Scientist: The target is a peptidase inhibitor I78 family protein from Pseudomonas: MNMGVSNPDHSGEPPMSIEKTTGQAIETCGTAMTDTQVNEAMQSLIGKTYTDAIRDELKQTTGRPVTGPADIVTRELNPQRINLRTDAQGVISGVDFG

The starting nanobody, numbered sequentially along its chain, is: QVQLVESGGGLVRTGGSLRLSCAASGSASKIQSAKWYRQAPGLQREWIATILRSGIPLYASSVEGRFTGSRENEETVYLYLNNLEPEDTAVYYCEVRLGKTRVSYWGQGTQVTVSS

Backbone model:
């Protein structure tokens, strides 16, 4: 699990002040979302109309492969793969993995 | 160079509200997506929300219904924290992606403290 380089762990020390002068961004390598995080995020998408743009955005934000309802999925299991499901009206109805 | 400024934290009573802001500036400062995290003392950092490029917000179950994420423009996103409880006390961070790579940019955080 890769986290950003900034980790303000406050073990009994005075809290770090909010400082506007510390706005310099810290560049990190993004971290893939876990299955739990993806499941929670997908609850926010239930009921929205599926588009390929949503699939592609999810690839970027989760760091994982994502398939939509019309994508061809090989028989090979990929535990990292997120598969979006839609109902007959093309509305996102759920997610599975594999 | 990129600057990322988180703001809007503070001390608030139970039931109160805050608006957190995450603003990018500098070259190539268009936010593609933004993730919000929080970390309470002694706990692991917790993902709480993602704001997609399209502006669609995604939420962790722990904050769904109380927090609202939104995109102000290409350089700024907000997280509205409503009905705050002491358990929401944490340092809140934004992590933004500013390009097509997997490279992310991370702010230094803004403290939210909710008193009972």

Colleague: The structures and outcomes that follow are a model's predictions, plausible but not confirmed by measurement.

Scientist: What does S33N do in the binder's CDR1?

Colleague: It is predicted to be neutral. Serine only grazes target T61, while the longer asparagine rests against it. The pose shifts, however, and binder V2 loses its packing against target A25. The starting design remains the running best.

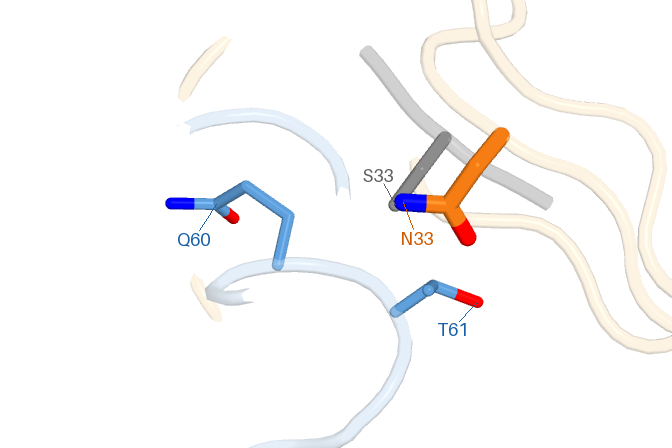
S33N near target Q60 and T61, with the old side chain gray, the new one orange and target residues blue. The close-ups each come from a single predicted structure, whose polar contacts are dashed; only those that persist from model to model count as bonds in the text.

Scientist: What about K35R with L58F?

Colleague: That mutant is far inferior by the score. In CDR1, K35 hydrogen-bonds to target T61's backbone, and in CDR2, L58 lies against helical target residues A41, S44 and L45. The larger replacements may crowd the interface, but no reliable pose emerges to show how.

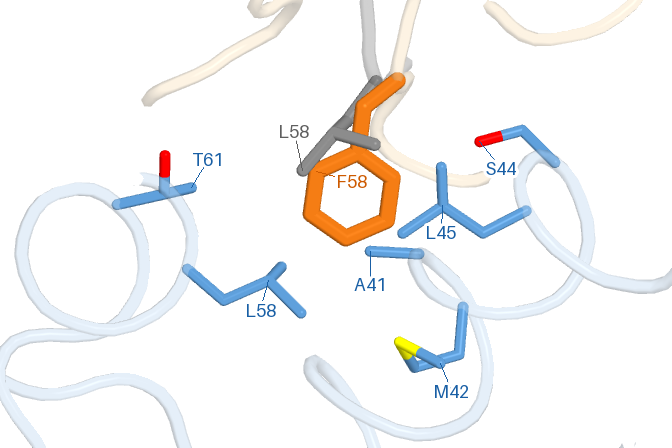
L58F beside target A41, S44 and L45.

Scientist: And R102E, in CDR3?

Colleague: The score is essentially unchanged, so the running best stays. Arginine's backbone hydrogen bond with target G30 fades to a slight touch, while binder S61 gains one to target E40. Charge at 102 seems to matter little.

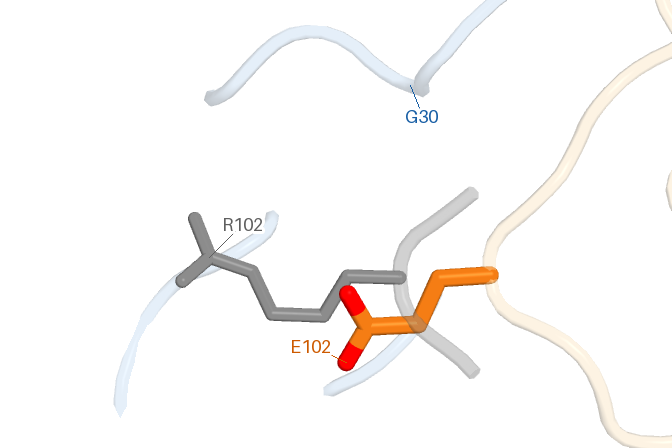
R102E near target G30.

Scientist: How do L58V and Y105N fare?

Colleague: They are predicted to diminish binding. Valine shortens the side chain facing target A41, S44 and L45, and asparagine removes the CDR3 ring that covers target A25 and E27. Lost packing is plausible, though the pose is too uncertain to tell.

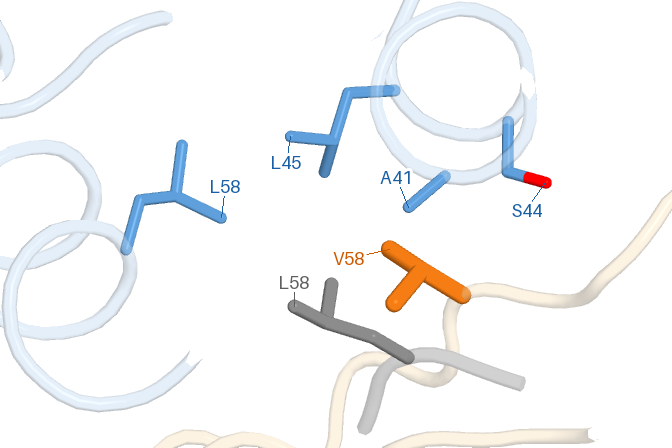
L58V beside target A41, S44 and L45.

Scientist: What happens with T50S and Y105I?

Colleague: The pair is predicted to be deleterious. In CDR2, T50 sits against target T61, which the smaller serine hardly reaches. Isoleucine gives up tyrosine's contacts and merely brushes target I26. The pose shifts, and framework V2 and L4 lose contacts with target A25.

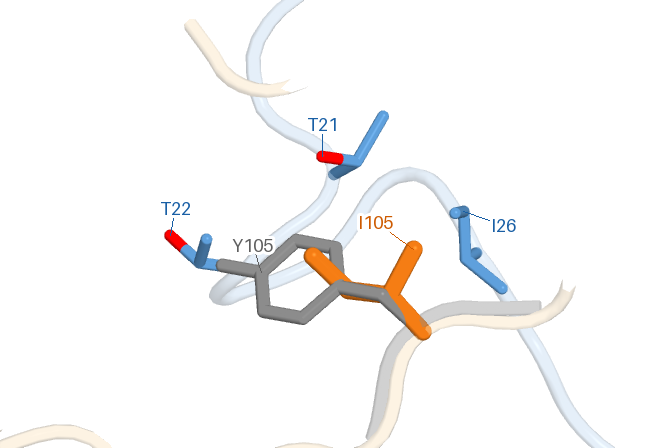
Y105I near target T21, T22 and I26, with the old binder laid onto the new pose.

Scientist: And L52S with S54K, both in CDR2?

Colleague: Predicted binding is greatly diminished. L52 lies against target E57 and T61, and S54 hydrogen-bonds to E57. Lysine might seem to suit glutamate, but this mutant has no dependable pose, and either change could be responsible.

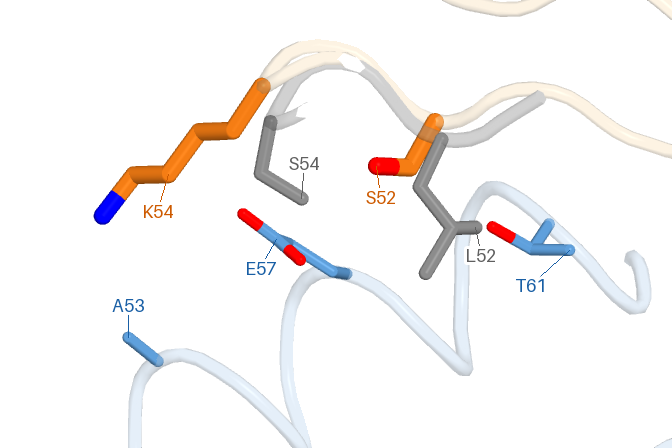
L52S and S54K near target A53, E57 and T61.

Scientist: What about I56L with L58I?

Colleague: It is inferior by the score. In CDR2, I56 contacts target K48 and I54, next to binder L58's helical patch. Both swaps preserve size and hydrophobicity, yet the model cannot place the binder confidently, which suggests that branching matters at one or both positions.

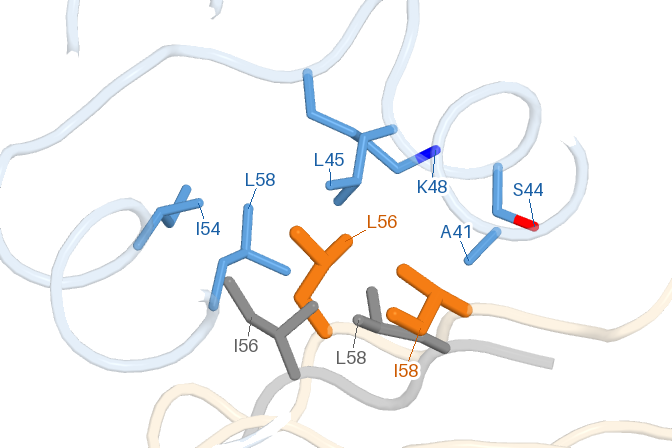
I56L and L58I near target A41, S44, L45, K48 and I54.

Scientist: What does S104T do in CDR3?

Colleague: It is predicted to boost binding, and becomes the running best. The contacts don't explain why. Serine hydrogen-bonds with target strand residue T28, whereas threonine, in a shifted pose, only skims I26, T28 and C29. Its branching may favor an extended backbone alongside that strand.

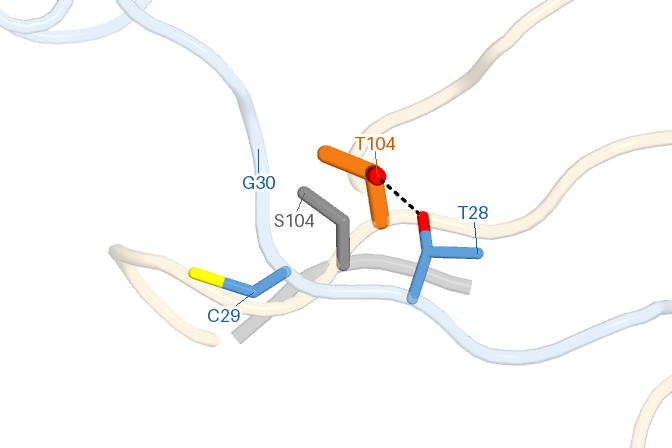
S104T beside target T28, C29 and G30.

Scientist: How about L58Q and Y105K on that background?

Colleague: Together they are predicted to be deleterious. Glutamine hydrogen-bonds to target A41's backbone but lacks leucine's packing against S44 and L45. Lysine finds no lasting contact where tyrosine meets target A25. The pose shifts, and the new contacts elsewhere apparently cannot compensate.

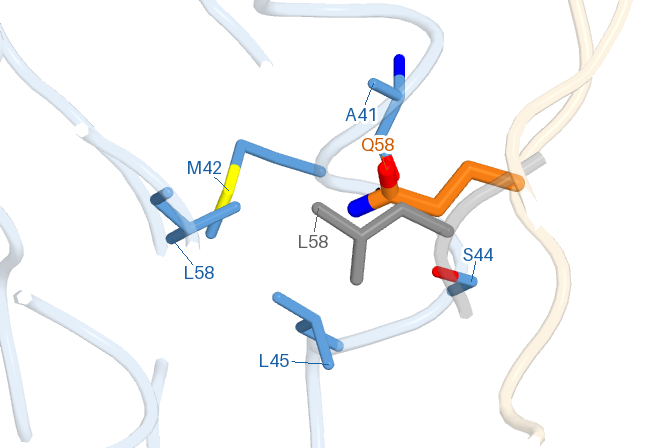
L58Q beside target A41, S44 and L45.

Scientist: And I56P with Y59L, in CDR2?

Colleague: This mutant is superior by the score and takes over as the running best. Proline keeps isoleucine's contacts with target K48 and I54 and adds L45. Leucine preserves the backbone hydrogen bond to target S44. As the pose shifts, binder S54 and G55 gain hydrogen bonds to target E57, and binder E95 gains one to target T31. Proline may brace the loop, but its contribution isn't isolated.

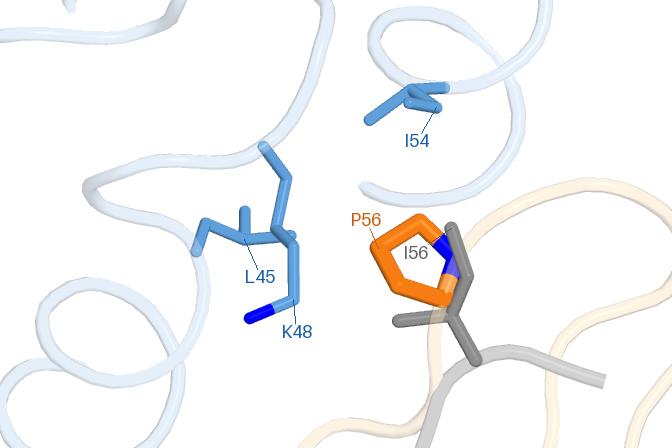
I56P beside target L45, K48 and I54.

Scientist: What comes of A28I with P56W?

Colleague: The model predicts diminished binding. Position 28, in CDR1, has no stable target contact either way. Tryptophan hydrogen-bonds to target S44's backbone and retains K48, but loses L45 and I54. The hydrogen bonds from binder S54 and G55 to target E57 disappear.

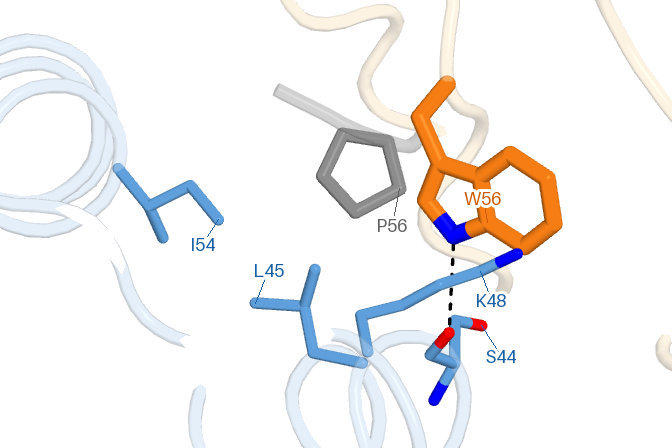
P56W near target S44, L45, K48 and I54.

Scientist: And P56W with P57A?

Colleague: That is also inferior by the score. Tryptophan now keeps all of proline's packing partners, and position 57 still only grazes target S44. Yet the same hydrogen bonds to target E57 vanish, suggesting that tryptophan at 56 disturbs the neighboring turn.

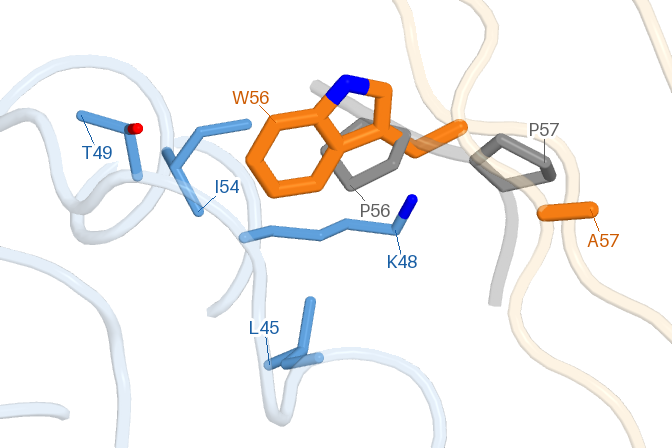
P56W and P57A near target L45, K48, T49 and I54.

Scientist: What about S33F with L52I?

Colleague: The combination is predicted to be beneficial and is the new running best. Phenylalanine reaches target Q60 and T61, where serine has no persistent contact. Isoleucine rests against target E57, as leucine does. Binder S54 adds packing against target A53 and I54, and binder Y37 against target T31, though binder G55 loses its hydrogen bond. Extra buried surface may help, but neither mutation can take sole credit.

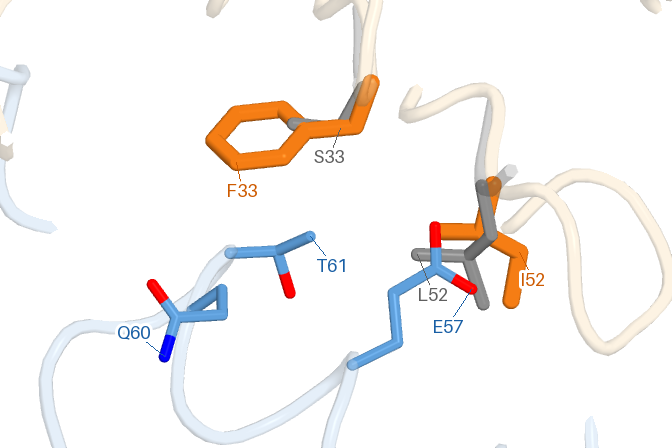
S33F and L52I beside target E57, Q60 and T61.

Scientist: How do I52R and R102Y fare?

Colleague: They are predicted to be strongly deleterious. The binder adopts a different pose, with position 52 leaving target E57 and scarcely reaching G63 and P65, so no salt bridge to E57 forms. Position 102 goes from brushing target T28, C29 and G30 to brushing only C29. Losing the compact hydrophobe at 52 may be the larger problem.

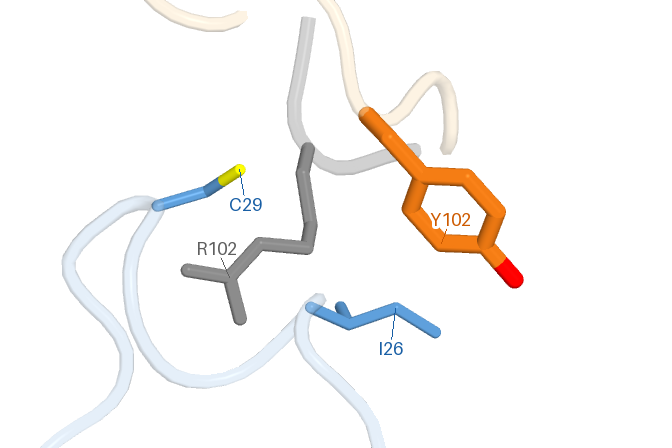
R102Y near target I26 and C29, with the old binder laid onto the new pose.

Scientist: And S54W with T104S?

Colleague: By the score, it is far inferior, and no trustworthy pose remains. S54 nestles against target A53 and I54 while hydrogen-bonding to E57, probably leaving little room for tryptophan. T104S also undoes an earlier gain: in the running best, threonine hydrogen-bonds to target T28 and lies against G30.

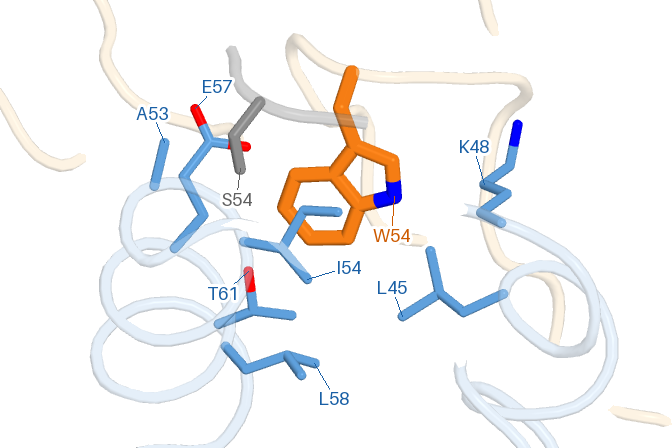
S54W near target A53, I54 and E57.

Scientist: What does T104D do alone?

Colleague: It is predicted to diminish binding. Aspartate keeps the backbone pairing with target T28 and the packing against G30, but loses the side-chain hydrogen bond to T28. Threonine's hydroxyl and branched shape together seem to suit this site.

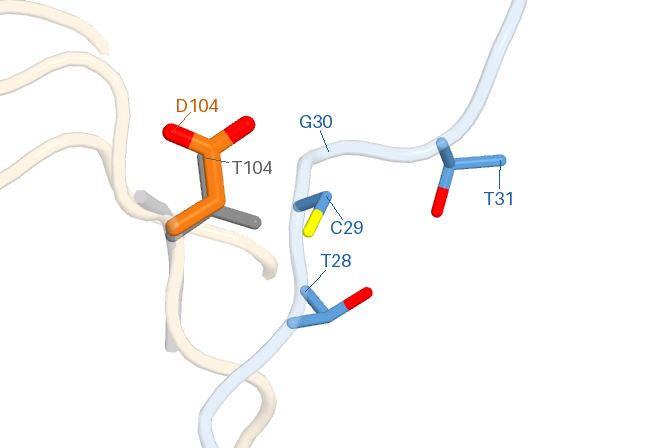
T104D beside target T28, C29, G30 and T31.

Scientist: Which design is best overall?

Colleague: The one carrying S33F, L52I, I56P, Y59L and S104T is far superior to the start by the score, with a confidently predicted interface. Its sequence is: QVQLVESGGGLVRTGGSLRLSCAASGSASKIQFAKWYRQAPGLQREWIATIIRSGPPLLASSVEGRFTGSRENEETVYLYLNNLEPEDTAVYYCEVRLGKTRVTYWGQGTQVTVSS

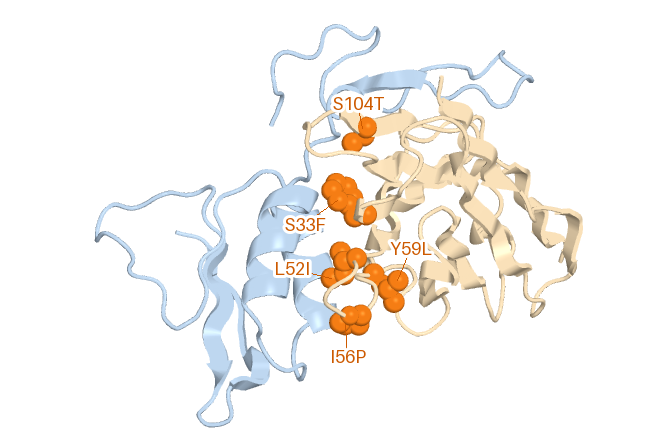
The final complex, with the target pale blue, the binder pale orange and side chains that differ from the start as orange spheres.

Scientist: So what does this target want from a binder?

Colleague: The predictions favor a grip on both its strand and its helices. Along target G23 to T28, binder V2, L4, T104 and W106 pair backbone to backbone. Threonine is preferred at 104, with Y105's ring covering target A25 and E27.

On the helices, the favored design has hydrophobic W47 against target M33, Q37 and A41, leucine at 58 against A41, S44 and L45, and proline at 56 beside L45 and K48. Small, polar S54 hydrogen-bonds to target E57, with branched I52 alongside. Binder F33, K35 and T50 gather around target T61, while binder S61 and E95 hydrogen-bond to target E40 and T31, respectively.

The predictions argue against aspartate at 104, tryptophan at 56, long or bulky residues at 54, polar ones at 52, and replacing L58 or Y105. Except at 104, those warnings come from paired mutations, so they are less certain for any single position.